# Tuning a nanobody against a Wanjuvirus kinase

The nanobody covers a patch of Wanjuvirus deoxynucleoside monophosphate kinase where a helix runs through a loop into a strand. Much of this surface is hydrophobic, with polar and charged side chains alongside. All structures and binding effects described here are computed, not measured.

Target sequence: MKVILLNGPIGSGKDTIGAALFRALVQRGLRVRMASFKAAIWKVLGRHFGLTTEQVKHLQCAHDNRVLKERPQALLYGRSTREALIYISEEVVKPNCGVDYFGRQVADYLQGDERYDDPFDFAIITDSGFIEELQPVAHRYSSYVFRLMGRGTFEGDSRRYLEWAECVEAGVLAMKDIHLEEGHPEYAVDEILLSIN

Starting nanobody: QVQLVESGGGLVQAGGSLRLSCAASGRTSNIAPVGWFRQAPGKEREFVAVVSWIWGTTDYAHSVKGRFTISRDNAKNTVYLQMNSLKPEDTAVYYCAVTVDGGRGGPEKYWGQGTQVTVSS

A model of the two together, with the target as the first chain:
Amino acid sequence: MKVILLNGPIGSGKDTIGAALFRALVQRGLRVRMASFKAAIWKVLGRHFGLTTEQVKHLQCAHDNRVLKERPQALLYGRSTREALIYISEEVVKPNCGVDYFGRQVADYLQGDERYDDPFDFAIITDSGFIEELQPVAHRYSSYVFRLMGRGTFEGDSRRYLEWAECVEAGVLAMKDIHLEEGHPEYAVDEILLSIN
Amino acid sequence: QVQLVESGGGLVQAGGSLRLSCAASGRTSNIAPVGWFRQAPGKEREFVAVVSWIWGTTDYAHSVKGRFTISRDNAKNTVYLQMNSLKPEDTAVYYCAVTVDGGRGGPEKYWGQGTQVTVSS
């Protein structure tokens, strides 16, 4: 299985490009799945607070709303969803499990599917922005990093463009800059498809 | 199995030049990035330069940018590091490394034995 990581800021169209790439690969008869470092954080949050899958989905929906993400939640002992994610990441997981824990969770999730002798051809991850999360994935799976350039900004974000030096050290097979054209996400998809041939 | 042989190290005066070579042999069809790294005594190994085997794209550590040039010769399965305007701070053992696409086994990383570069003041 090969892993495609889209690395770009908010406003780069990474989710749109990821979804279009997923559909294009499936149309070619390939087995493809989506994965997310954010999904690993939500799983830990649910386990830590003893929540059902439906309760976690409710909190995720609240987090997608600008007003509701700041509202105290009884399920989180008075924390908002934003505060709870910070608490889980910085005070529970990183001190006890390491800075690469969420990357290890994604890598384990992807490996679990190969156990059934019906492996996926590709996995697509659209939320990369920290080398520590990438390292466990790139160690286990042949990985490609595509940096989405020319739209959006990392201003005010702790995430950034990954650098090839750190990606090579992590075991990434290739990195390429994709220069975005406004209104034409299909050009980025076509370039990525040509690159992963 | 990939085998890497570095060459071209030695003693050179500050301001001088050296050209390092990294010849790859064995199963080379799946080689992706080829990188140069260096380690000075008592320090951690640091990145120097990288080239994509397939695409030819390059990148450099800030400390060597403009002085060092990485290149490849696919016909010889060889990567070169041209080092110009050498400084005493460039003194280190230089290693080449490759990552190979191992398919279902995942990526595999191979290191050379290293070549000494010594820059006298």

Numbering is sequential along each chain, not by an antibody scheme. The binder's framework and CDR2 rest on the target helix from W164 to E169, and CDR2 also reaches the strand from A174 to K176. CDR1 and CDR3 meet at target L173, with CDR3 extending to H139, Y141 and S142. This design is the first lead, and each mutant is made from the current lead and compared with it.

## 1. A32V

The CDR1 mutant A32V is predicted to bind more weakly. Binder A32 sits against target L173, and valine adds branched bulk for which there may be no room. The mutant cannot be placed reliably on the target, so its contacts are unknown.

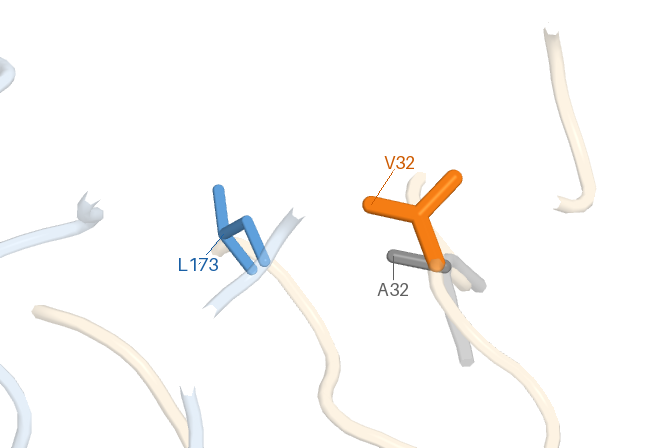
A32V beside target L173, with the old side chain in gray, the new one in orange and the target in blue. Dashes in these pictures mark polar contacts in a single prediction; the description keeps to bonds found in a majority of the models.

## 2. T57F

T57F, in CDR2, gives a predicted loss. The threonine only grazes target W164 and M175. A phenyl ring could in principle suit such greasy neighbors, but it may be too large here, and the modelled complex is too uncertain to tell.

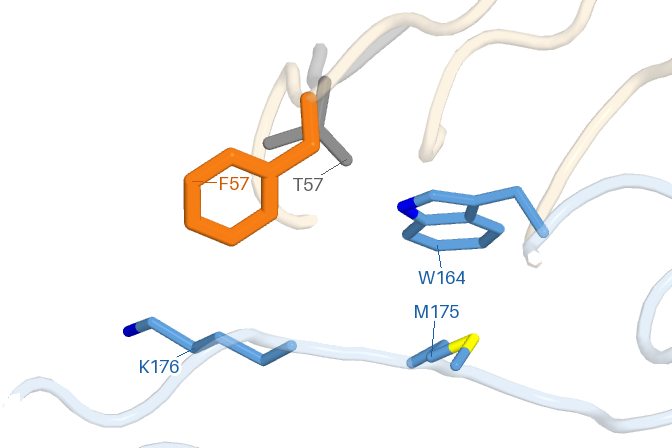
T57F with target W164, M175 and K176.

## 3. K109Y

With K109Y in CDR3, the nanobody is predicted to bind much more weakly. The lysine forms a salt bridge with target E169 and hydrogen bonds to the backbone of V168 and E169. No dependable binding mode emerges for tyrosine, which is uncharged and probably a poor match for the carbonyls at this helix end.

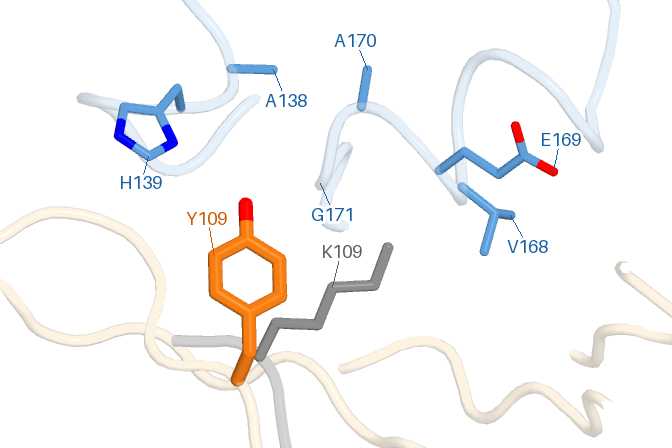
K109Y with target A138, H139 and V168 through G171.

## 4. S52L

A predicted loss follows from S52L in CDR2. The small serine lies against target W164. Leucine is more hydrophobic but also larger, so crowding is a plausible cause, although its own contacts remain unresolved.

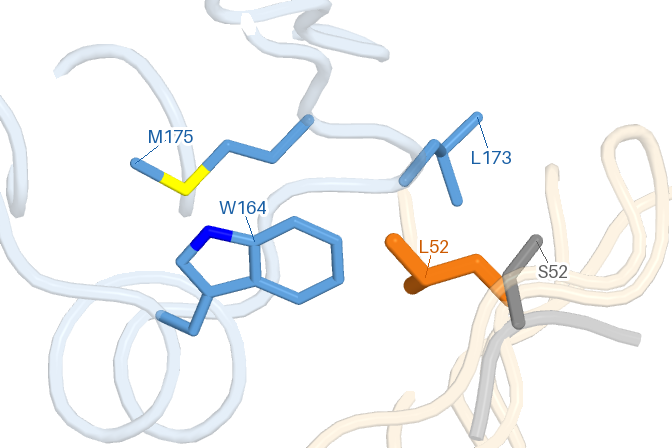
S52L among target W164, L173 and M175.

## 5. V50L and V51N

The CDR2 double mutant V50L and V51N is predicted to bind more weakly. Binder V50 nestles against target W164 and V168, while V51 hardly reaches W164. Leucine might overfill the first site, or polar asparagine might unsettle the nanobody's strand. The mutant's placement is uncertain, and the two effects cannot be separated.

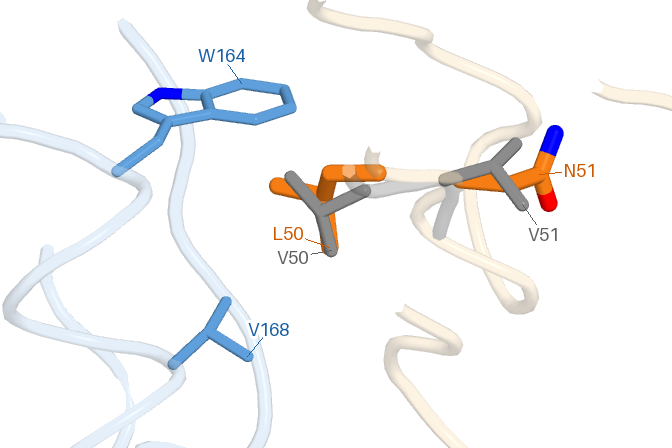
V50L and V51N near target W164 and V168.

## 6. D101N

In CDR3, D101N brings a predicted loss. The aspartate hydrogen bonds to target S142 and leans on L173. Asparagine has nearly the same shape, which suggests that the charge or the paired acceptor oxygens matter, though there is no trustworthy model of the mutant to confirm it.

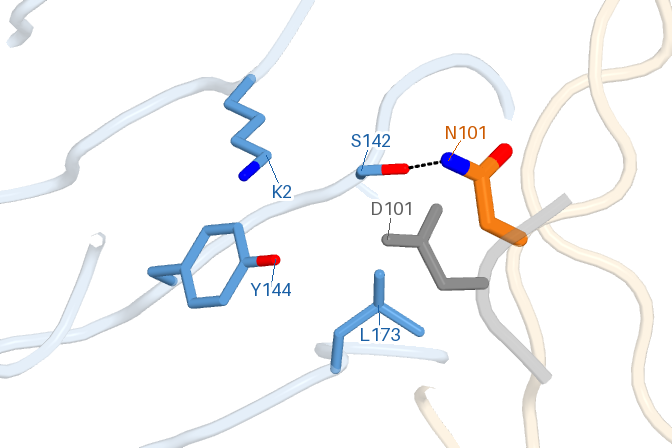
D101N with target K2, S142, Y144 and L173.

## 7. D101N and G103P

Pairing D101N with G103P in CDR3 produces a large predicted loss. The carboxylate that bonds to target S142 is again removed, and a flexible glycine that skims S142 becomes a rigid proline. The stiffer loop may adapt poorly to asparagine, but where it settles is unclear.

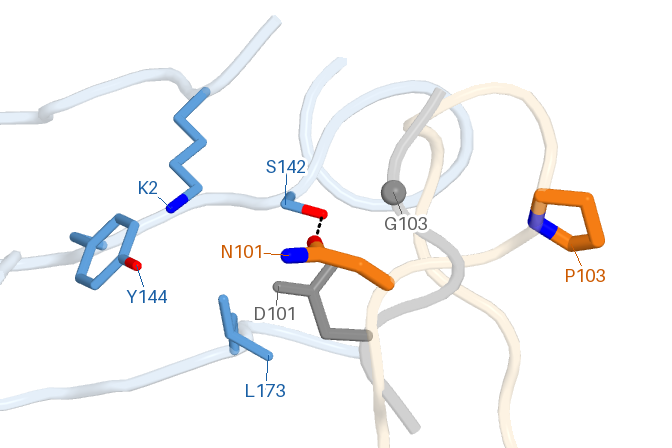
D101N and G103P with target K2, S142, Y144 and L173.

## 8. G103P

G103P alone leaves predicted binding about unchanged. Glycine brushes target S142, whereas proline makes no lasting contact. Binder P107 picks up target R140 and S142, but binder A32 and T99 leave L173, and binder R45 loses its salt bridge to target E169. Proline thus seems tolerable while D101 is intact. It is not carried forward.

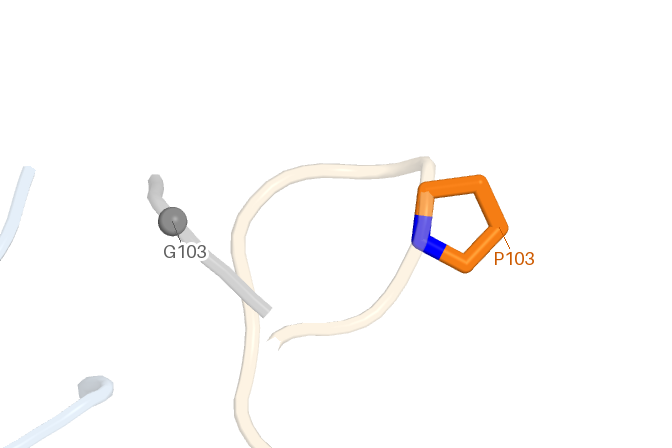
G103P, with the old binder laid onto the new pose and no target residue close enough to draw.

## 9. S52F

The S52F mutant is predicted to bind more weakly. An aromatic ring replaces the CDR2 serine that touches target W164, and no clear docking results. Since leucine also fares worse, this position probably needs a small side chain, or the hydroxyl itself.

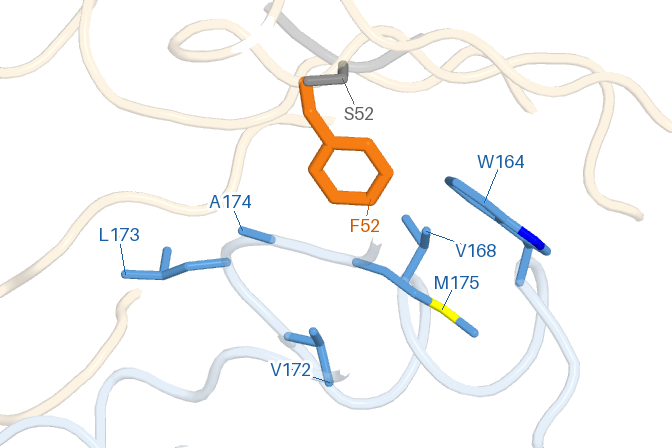
S52F with target W164, V168 and V172 through M175.

## 10. A32M and D101E

Together, A32M in CDR1 and D101E in CDR3 cause a large predicted loss. Both original residues touch target L173, and the aspartate also bonds to S142. Longer side chains could crowd this shared spot, but the new contacts are unknown and neither mutation can be singled out.

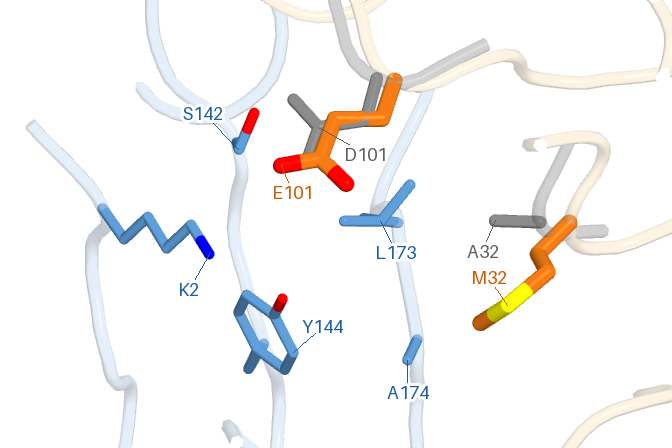
A32M and D101E with target K2, S142, Y144, L173 and A174.

## 11. T58K

For T58K in CDR2, the result is a predicted loss. Threonine lies at the fringe of the interface, scarcely meeting target W164. Lysine adds length and positive charge, and the mutant has no well-defined placement. The contacts do not explain this outcome.

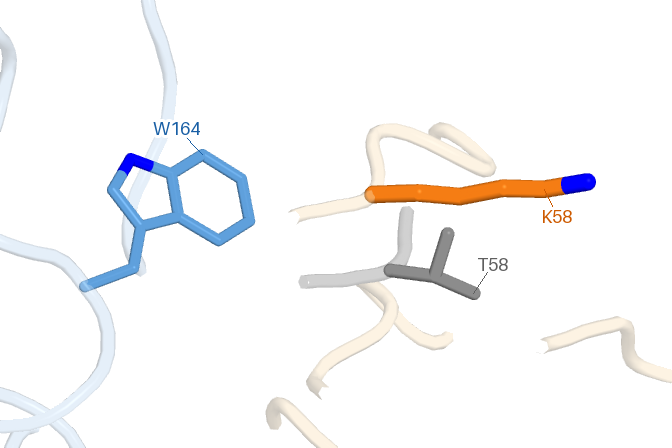
T58K near target W164.

## 12. G106S

The CDR3 mutant G106S is predicted to bind more tightly. Serine, like glycine, only brushes target R140 and S142, and the contact changes lie elsewhere. Binder I31 gains target Y144 and A174, and binder D101 settles against S142, while binder A32, P33 and T99 lose their packing with L173. Serine may help indirectly by restricting the loop's shapes. This mutant replaces the starting design as the current lead.

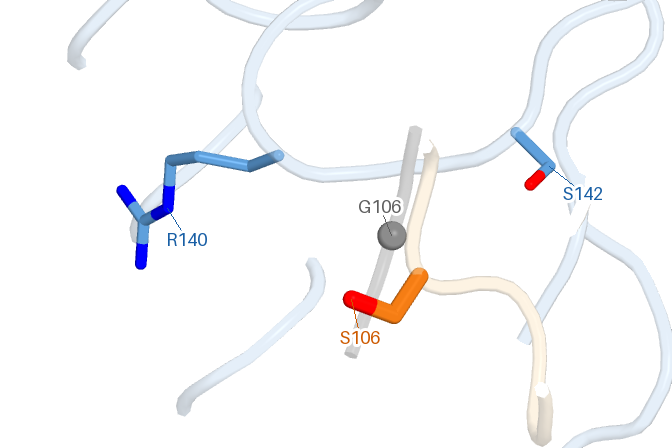
G106S beside target R140 and S142.

## 13. W55F

W55F, in CDR2, leads to a predicted loss. In the current lead, tryptophan lies across target M175, K176 and S195. Phenylalanine keeps the latter two but trades M175 for A174, and target L173 now meets binder T99 instead of D101. The smaller ring probably covers this surface less fully.

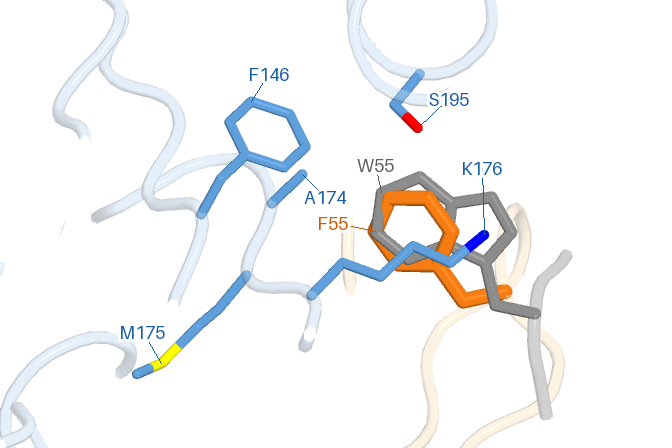
W55F with target F146, A174, M175, K176 and S195.

## 14. D101N

Made in the lead carrying G106S, the D101N mutant is predicted to bind much more weakly. Here the aspartate has a salt bridge with target K2 as well as its contacts with S142 and L173. The mutant's geometry is uncertain, but a neutral amide cannot form that bridge, which may explain why the penalty is greater than before.

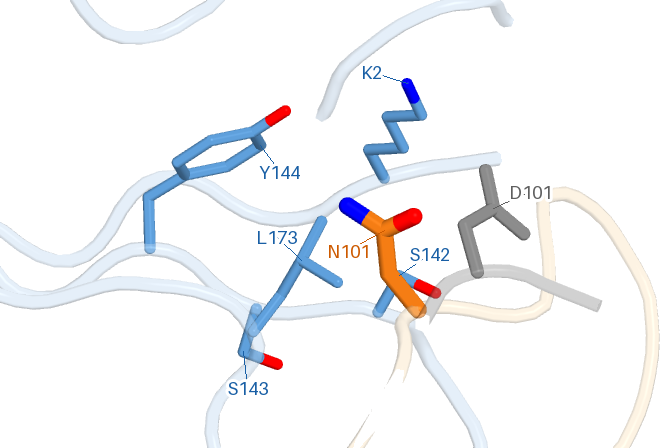
D101N laid onto the earlier design's pose, with target K2, S142, S143, Y144 and L173.

## 15. D101E

D101E on its own gives a large predicted loss. Glutamate keeps the charge but adds a methylene, and its contacts cannot be assigned with confidence. Taken with D101N, this suggests that the site by target K2, S142 and L173 needs both a carboxylate and aspartate's short reach.

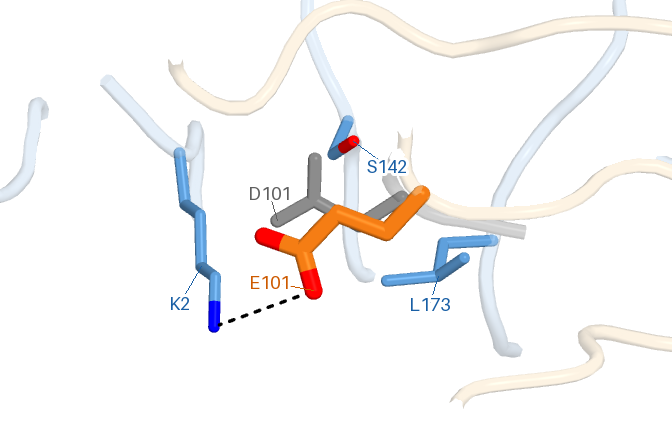
D101E with target K2, S142 and L173.

## 16. P33N and T57N

With P33N in CDR1 and T57N in CDR2, the nanobody is predicted to bind much more tightly. Where proline rests on target V168, N33 hydrogen bonds to the backbone of target V172 and L173. Binder N57 keeps threonine's contact with target W164 and adds a hydrogen bond to the backbone of M175.

Binder A32, S52 and W55 also gain packing with target L173, W164 and Y144, respectively, while binder I31 leaves Y144 and A174 and binder T99 leaves G171. The short amides likely suit the target's exposed backbone, though their separate contributions are unknown. Both mutations join the current lead.

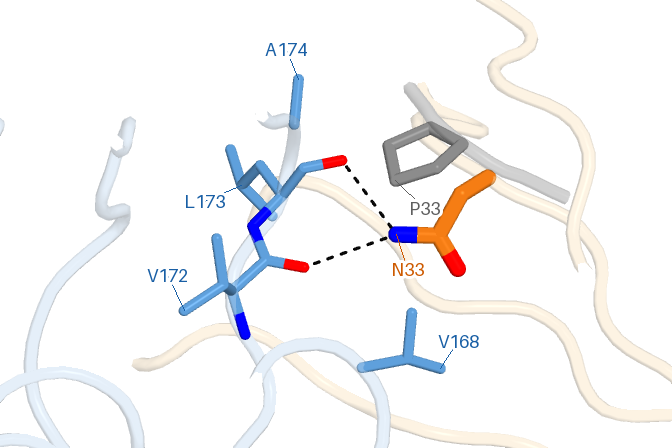
P33N with target V168, V172, L173 and A174.

## 17. W53L

W53L, in CDR2, yields a predicted gain. Neither side chain touches the target consistently, so the effect is presumably indirect. Target V168 now meets binder F47 instead of F37, binder P107 exchanges target H139 for L173, and binder D101 loses its salt bridge to target K2. These shifts offer no clear explanation. The mutation is kept.

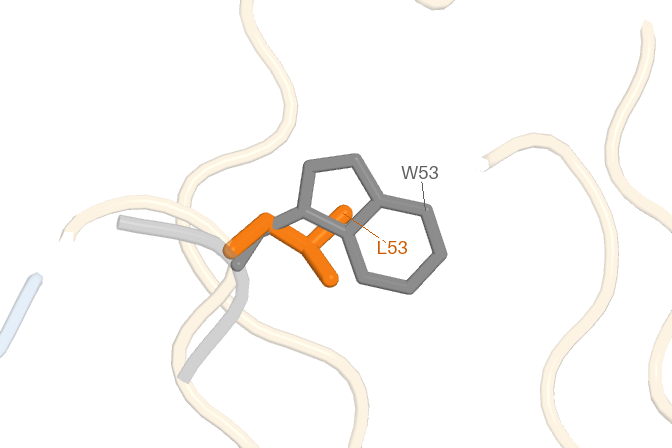
W53L, with no target residue near enough to draw.

## What this target wants from a binder

The best design carries P33N, W53L, T57N and G106S, and is predicted to bind much more tightly than the starting nanobody, with a confidently modelled interface.

Final nanobody: QVQLVESGGGLVQAGGSLRLSCAASGRTSNIANVGWFRQAPGKEREFVAVVSLIWGNTDYAHSVKGRFTISRDNAKNTVYLQMNSLKPEDTAVYYCAVTVDGGRGSPEKYWGQGTQVTVSS

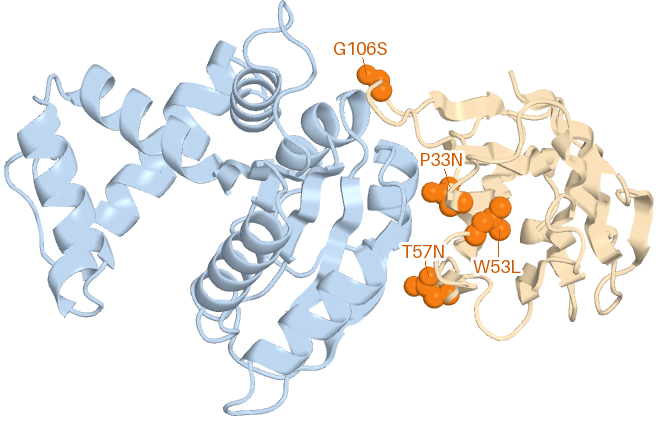
The whole final complex, with the target in pale blue, the binder in pale orange and the mutated side chains as orange spheres.

The predictions favor hydrophobic cover for the target's helix and strand. Binder F37, F47 and V50 lie along the helix from W164 to E169, while the broad ring of binder W55 spans target Y144, F146, A174 to K176 and S195.

They also favor polar groups that reach the target's backbone. Binder N33 and N57, tested as a pair, bond to the main chain of V172, L173 and M175. In the final CDR3, R104, S106 and K109 do the same at target F120, R140 and V168, respectively. Binder position 101 does best as aspartate, whose hydrogen bond to target S142 persists even without the K2 salt bridge. Away from direct contact, leucine is preferred to tryptophan at binder position 53.

The predictions argue against added bulk at binder positions 32 and 52, an aromatic ring at 57 or 109, lysine at 58, a smaller ring at 55, and even conservative replacements for D101. On this largely hydrophobic patch, short polar side chains placed near the backbone are predicted to do more than larger greasy ones.